# Side-chain substitutions in a minibinder against the phosphohistidine phosphatase SixA

The binder covered a surface of SixA, a phosphohistidine phosphatase from a Micrarchaeota archaeon, that was formed largely by loops and the neighbouring helices. Basic and acidic side chains lay there alongside a small patch of leucines and prolines. All structures and binding outcomes described here were computed, and none was measured.

Target sequence: MEIYLVQHGEAKPEEEDTERPLSPRGMKETSDIAKKLSFVIQRIPNKIFHSPKLRARQTAEILAKSLNCKTGEIEGLKPLDDPSIIKDKLSSLDSSGTYFFVGHLPNLEKLSSLLLYGTSGKPFVAFRNSAPLCITHRDGTWKLKYYFLPELL

Starting binder sequence: MSEAERLRREVARLDRQIRDLKNELSILWDILAAEEEMENGSDSEEARKKRRQRRRKRARTEELKVQIRKLEKPFRRVEARLAEVESQ

Predicted starting complex, target first:
């Protein structure tokens, strides 16, 4: 199994729009990353999951357009959700599949630590808006594969 | 190093600083919004402590907005100068 953990794109401040949609910069940055990622990714993702927040859904939809796959809302990706919620759901997914999870911090930090290190107590990945963290599972072990940073592209 | 190369490095440097500040702001807004949804109006010591922590986070967001604005002016100036130099 290969998964991508994605912090939603840059969103508008609440004072500008209470729904906090992606900003124009957030939409462009996510689109640019999605296009570049489509040249690197080896398989079409089985699904792009996202939190119920508008900014996460919009990020997932932009990714899905470039990666030719479908989106879906999933429980467990809200900022303060327990990372074990998503971890437990991974066992029901195709073990040879590729999945995206668009969410928020601190949830994604805790989830990455839980999968890679066995505990959610210490964050060690510096997440950036729209930048996907790729981790892979083989033989009972999760490993960091790459972190796709927009400023490096 | 040419003037164009120096300007490109400065644009990249300022863009990284602005991007880092905006990312911290995004994280704080997500946490603050989620904590507000969980707020139930309790007057427990734990609830009062969390409200104080949330006030500090909101203050940090205002600091970040100020810092971002301070960088945006020189960023736009350097960008404009680079465009001018590259059009020659």
């Amino acid at each position: 199994m290969e998964i991508y953990l994605v912090q939603h794109g840059e969103a508008k401040p609440e004072e500008e729009d209470t729904e906090r949609p992606l900003s124009p910069r957030g939409m462009k940055e996510t689109s640019d990353i999605a296009k570049k990622l489509s040249f690197v990714i080896q398989r079409i993702p089985n699904k792009i999951f996202h939190s119920p927040k508008l900014r996460a859904r919009q990020t997932a939809e932009i990714l899905a357009k470039s990666l030719n796959c479908k989106t879906g809302e999933i429980e467990g990706l809200k900022p303060l959700d327990d990372p074990s919620i998503i971890k437990d759901k991974l066992s029901s997914l195709d073990s040879s599949g590729t999945y995206f999870f668009v969410g928020h911090l601190p949830n994604l930090e805790k989830l990455s630590s839980l999968l890679l290190y066995g505990t959610s107590g210490k964050p060690f990945v510096a997440f950036r808006n729209s930048a996907p963290l790729c981790i892979t599972h083989r033989d009972g072990t999760w490993k960091l594969k790459y972190y796709f940073l927009p400023e490096l592209l | 190093m040419s003037e164009a190369e120096r300007l490109r490095r400065e644009v990249a440097r300022l863009d990284r600083q602005i991007r880092d500040l905006k990312n911290e702001l995004s994280i704080l807004w997500d946490i603050l919004a989620a904590e507000e949804e969980m707020e139930n109006g309790s007057d427990s010591e734990e609830a009062r402590k969390k409200r104080r922590q949330r006030r500090r986070k909101r203050a940090r967001t205002e600091e970040l907005k100020v810092q971002i604005r301070k960088l945006e002016k020189p960023f736009r100036r350097v960008e404009a100068r680079l465009a001018e130099v590259e059009s020659q």

The 88-residue binder met this surface mainly through its first helix. Its Asp30 lay among the target's His8, Arg20, Arg55 and His104, while its Ile27, Ile31, Ala34 and Met38 covered the patch formed by the target's Pro79, Leu80, Leu105 and Pro106. Each variant was made from the best design so far, termed the template, and compared with it.

## 1. L21A

Leu21, in the binder's first helix, had no steady contact with the target. Its replacement by alanine was predicted to be tolerated, and the template was unchanged. Ala21 made no contact either, suggesting that the larger side chain had contributed little to the interface.

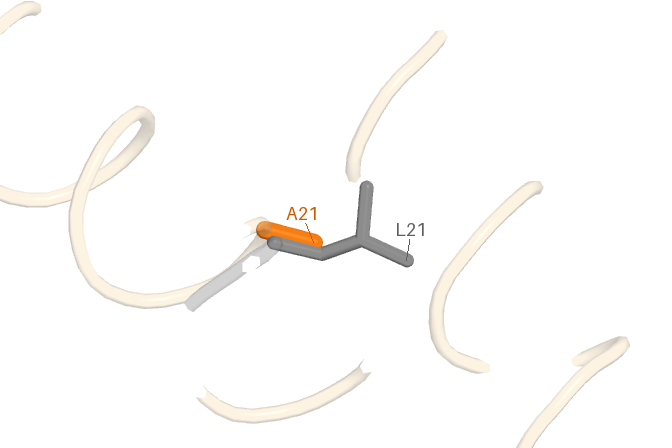
The L21A site, with no target residue near enough to draw; close-ups show the old side chain in gray, the new in orange and target residues in blue. Dashes in these pictures mark polar contacts in a single prediction; the discussion ignores those that don't recur across predictions.

## 2. Q53E

This substitution placed a negative charge in the binder's second helix, where Gln53 had no lasting contact with SixA. The modelled interface neither improved nor deteriorated, so glutamine was kept. Glu53 likewise found no partner, and its charge was probably too remote to matter.

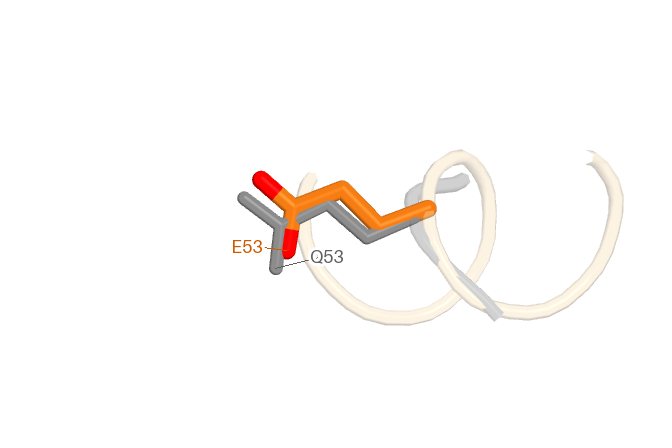
Q53E in the binder, with no target residue close enough to show.

## 3. W29H

The binder's Trp29, in the first helix, rested against the target's Pro13 and Arg20. Exchanging it for histidine was computed to be neutral and was not carried forward. The smaller ring only grazed Arg20. Elsewhere, the binder's Ser26 gained a hydrogen bond to Arg20, while its Asp30 lost hydrogen bonds to the target's His8 and His104, along with its packing against the latter. Either these changes offset one another or none mattered greatly.

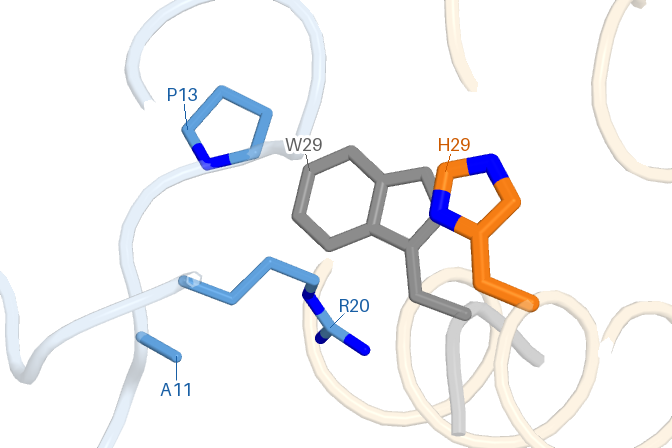
W29H beside the target's Ala11, Pro13 and Arg20.

## 4. E62R

Glu62, in the binder's second helix, lay near the like-charged Glu15 of the target. The variant with this charge reversed was predicted to bind about as well as the template, which was retained. Arg62 formed no steady contact, so the substitution apparently removed only a weak repulsion without supplying an attraction.

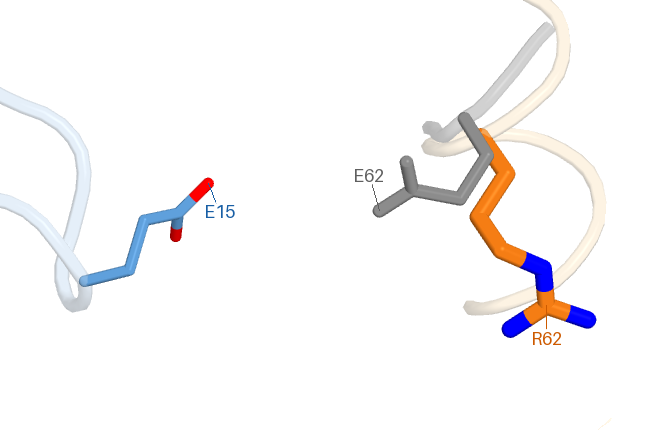
E62R and the target's Glu15.

## 5. I27T

In the first helix, the binder's Ile27 packed against the target's Leu105. Substitution with threonine was predicted to be advantageous, and this variant became the template. Thr27 preserved the packing, while the binder's Ser26 gained a hydrogen bond to the target's Arg20 and its Asp30 ceased to pack against His104. A smaller, more polar side chain that was still β-branched may have suited the edge of the nonpolar patch. The Ser26 bond was probably not the whole explanation, since it had also appeared with W29H, without benefit.

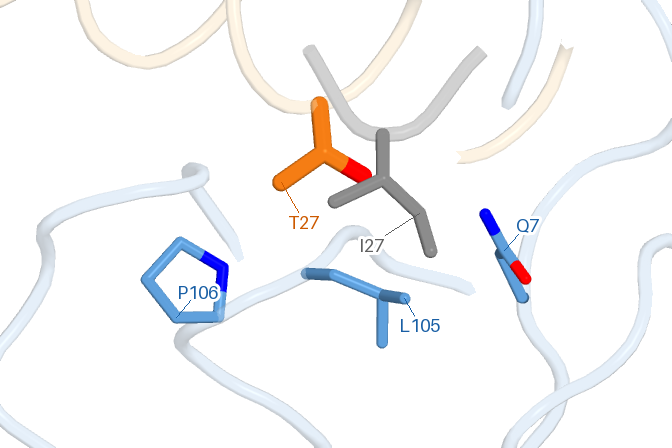
I27T with the target's Gln7, Leu105 and Pro106.

## 6. W29L

Leucine was placed at binder position 29, where tryptophan lay against the target's Pro13 and Arg20. The substitution was predicted to be tolerated but was not adopted. Leu29 retained only a glancing contact with Arg20. As with histidine, the loss of the broad indole surface seemed to cost little.

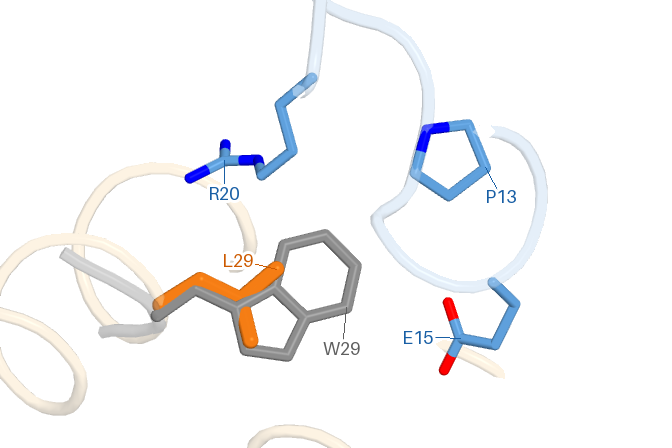
W29L near the target's Pro13, Glu15 and Arg20.

## 7. I31L

The binder's Ile31, a helical turn beyond Thr27, packed against the target's Pro106. With its isomer leucine in place, the modelled interface deteriorated, and isoleucine was kept. Leu31 still touched Pro106, but the salt bridge between the binder's Lys22 and the target's Glu10 disappeared. Moving the branch point of the side chain may have shifted the helix slightly, although the contacts did not establish this.

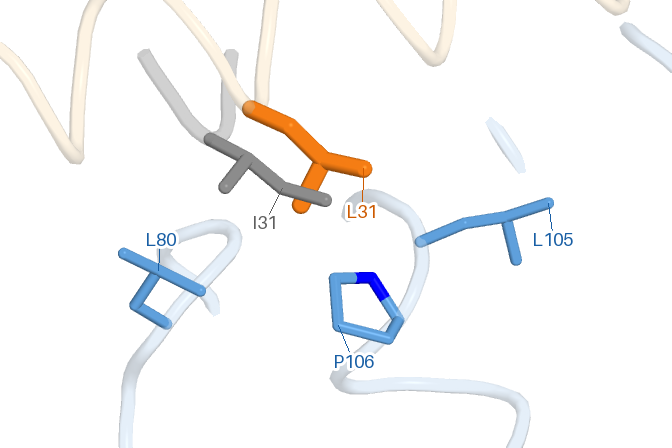
I31L among the target's Leu80, Leu105 and Pro106.

## 8. D30A

Alanine replaced the binder's Asp30, which formed salt bridges with the target's Arg20 and Arg55 and packed against Pro79. This was predicted to be severely damaging, and the variant was discarded. No reliable binding arrangement emerged, so its contacts could not be assigned. The carboxylate had probably anchored the helix by compensating the clustered arginines, a role that a methyl group could not fill.

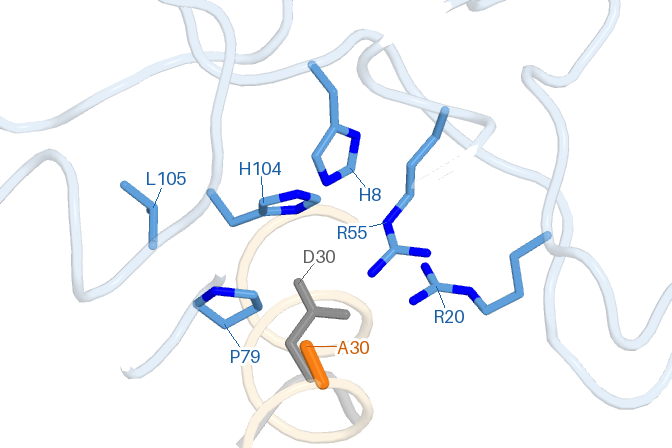
D30A overlaid on the template's pose, with the target's His8, Arg20, Arg55, Pro79, His104 and Leu105.

## 9. R16G

Arg16 belonged to the binder's first helix but did not steadily engage the target. A glycine here left predicted binding essentially unchanged, and the template stood. Gly16 was also out of contact. Although glycine tends to destabilize helices, this long helix appeared able to absorb it.

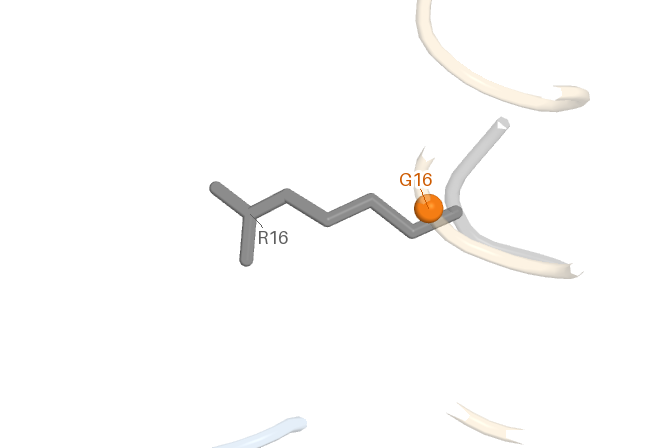
The R16G site, where no target residue lies near enough to be drawn.

## 10. S26K

The binder's Ser26, hydrogen-bonded to the target's Arg20 in the template, was changed to lysine. The variant was predicted to bind far worse and was set aside. It could not be placed on SixA with confidence. A long, positively charged side chain would plausibly have crowded this site and repelled Arg20, besides removing the hydroxyl group that bonded to it.

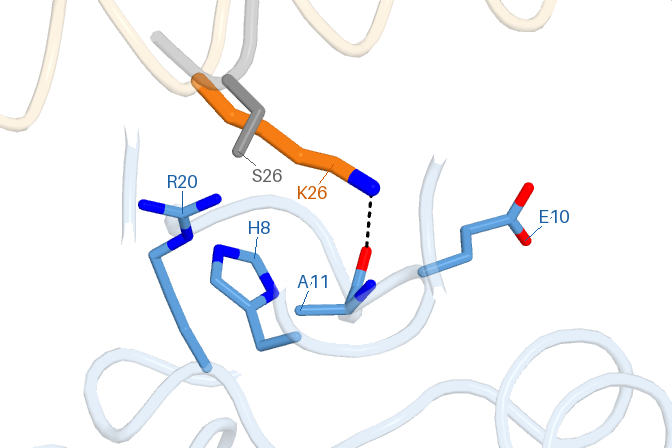
S26K with the target's His8, Glu10, Ala11 and Arg20.

## 11. A33H

Ala33, in the binder's first helix, made no consistent contact with SixA. Histidine at this position was computed to be favorable, giving a new template that also carried I27T. His33 formed a hydrogen bond to the target's Glu14, and the binder's Trp29 now packed against the same glutamate. The imidazole apparently supplied the reach and the hydrogen-bond donor needed to engage a carboxylate that alanine had left unused.

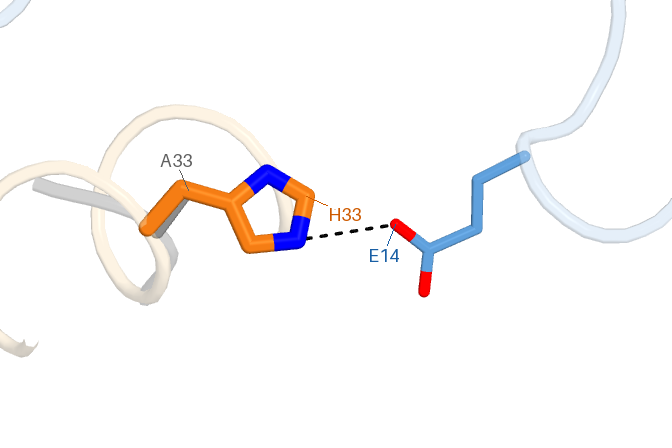
A33H and the target's Glu14.

## 12. K22H

By this stage the binder's Lys22 only brushed the target's Glu10. Replacing it with histidine was computed to be unfavorable, so lysine remained. His22 packed against Glu10, and the binder's Trp29 against Arg20. The binder's Arg19 lost its packing on the target's Arg128 but gained a salt bridge to Glu29, while the binder's Asp20 paired with Arg128. These contacts did not readily explain the result, although a largely neutral histidine may have complemented Glu10 less well than lysine.

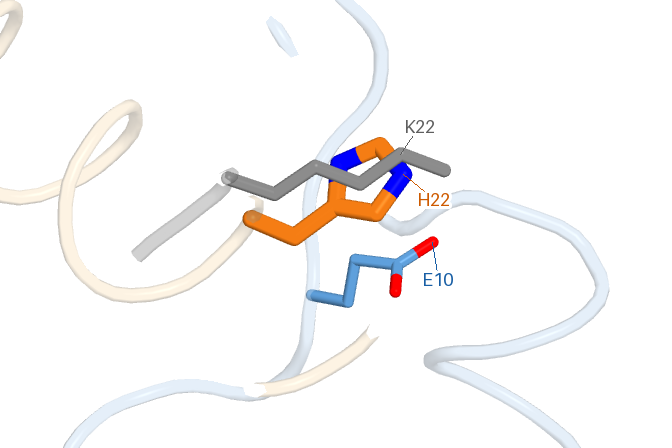
K22H beside the target's Glu10.

## 13. W29T

In the current template, the binder's Trp29 packed against the target's Pro13 and Glu14 and hydrogen-bonded to the latter. Threonine in its place made no appreciable difference to the modelled interface and was not retained. Thr29 made only marginal contact with the target's Glu14 and Arg20. Together with the histidine and leucine variants, this suggested that tryptophan was dispensable despite its extensive contacts.

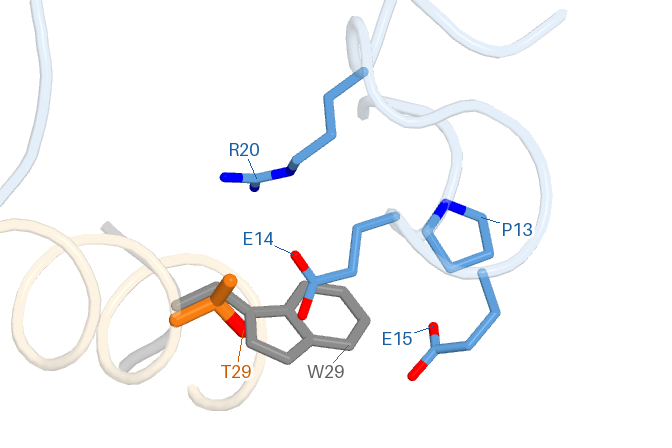
W29T with the target's Pro13, Glu14, Glu15 and Arg20.

## 14. R19Y

The binder's Arg19 formed a salt bridge with the target's Glu151 and packed against Arg128, though it lay close to the like charges of that residue and the target's Arg25. A tyrosine here was predicted to be damaging, and arginine was kept. Tyr19 packed against the target's Glu10, Arg25, Glu29, Arg128 and Asn129, and hydrogen-bonded to Glu29. The broader contact apparently did not make up for the lost salt bridge, perhaps because a rigid ring adapted poorly to so charged a surface.

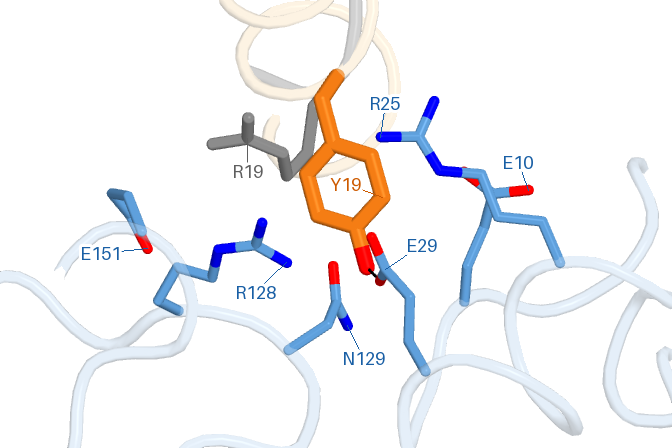
R19Y among the target's Glu10, Arg25, Glu29, Arg128, Asn129 and Glu151.

## 15. L25R

Leu25, in the binder's first helix, had no stable partner on the target. When it was changed to arginine, the modelled interface improved, and the substitution was carried forward. The binder's new Arg25 formed a salt bridge with the target's Glu15, while its Lys65 lost its own bridge to that residue and its Trp29 left Pro13. The backbone of the binder's Ser26 gained a hydrogen bond to the target's Arg20, and its Glu37 paired with the target's Lys53. Engaging Glu15 from the principal binding helix may have seated that helix more firmly.

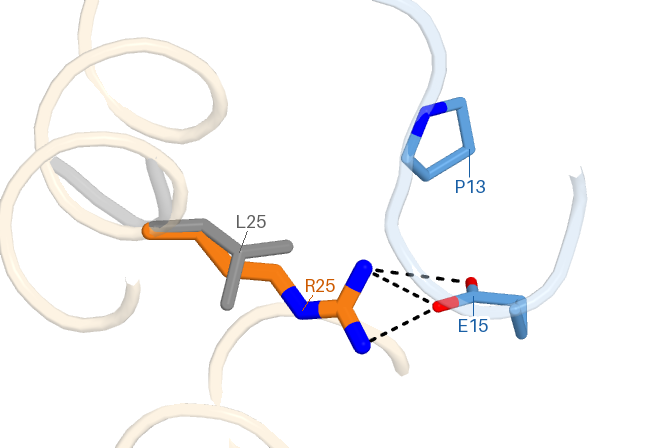
L25R near the target's Pro13 and Glu15.

## The final design and the preferences of the SixA surface

The best design overall carried L25R/I27T/A33H. It was predicted to bind far better than the starting design, with a confidently modelled interface.

Final binder sequence: MSEAERLRREVARLDRQIRDLKNERSTLWDILHAEEEMENGSDSEEARKKRRQRRRKRARTEELKVQIRKLEKPFRRVEARLAEVESQ

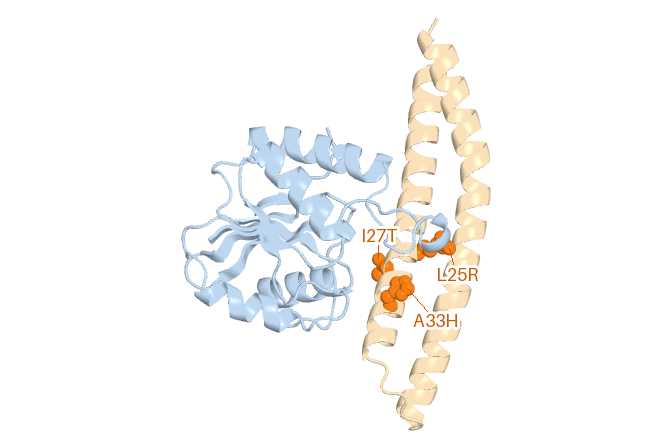
The final complex, with the target in pale blue, the binder in pale orange and side chains that differ from the start as orange spheres.

The predictions favored a helix anchored by a carboxylate at binder position 30, facing the target's Arg20 and Arg55, with a small hydrogen-bonding residue at position 26. Over the nonpolar patch, shape appeared to matter: threonine was preferred to isoleucine at position 27, against the target's Leu105, and isoleucine to leucine at position 31, against Pro106. The target's Glu14 and Glu15 were best met by histidine at binder position 33 and arginine at position 25, respectively.

Other contacts persisted but were not tested by substitution. The binder's Asp15 and Glu37 paired with the target's Arg25 and Lys53, its Asn23 hydrogen-bonded to Gln7 and the backbone of Phe127, and its Ala34 and Met38 covered Leu80. Binder positions 16, 21, 29, 53 and 62 tolerated the substitutions tried.

The predictions argued most strongly against removing the charge of the binder's Asp30 or placing a long cation at position 26. They also disfavored exchanging its Arg19 for tyrosine or its Lys22 for histidine, even though both rings packed against the target. On this surface, well-placed charges and hydrogen bonds appeared more valuable than additional contact alone.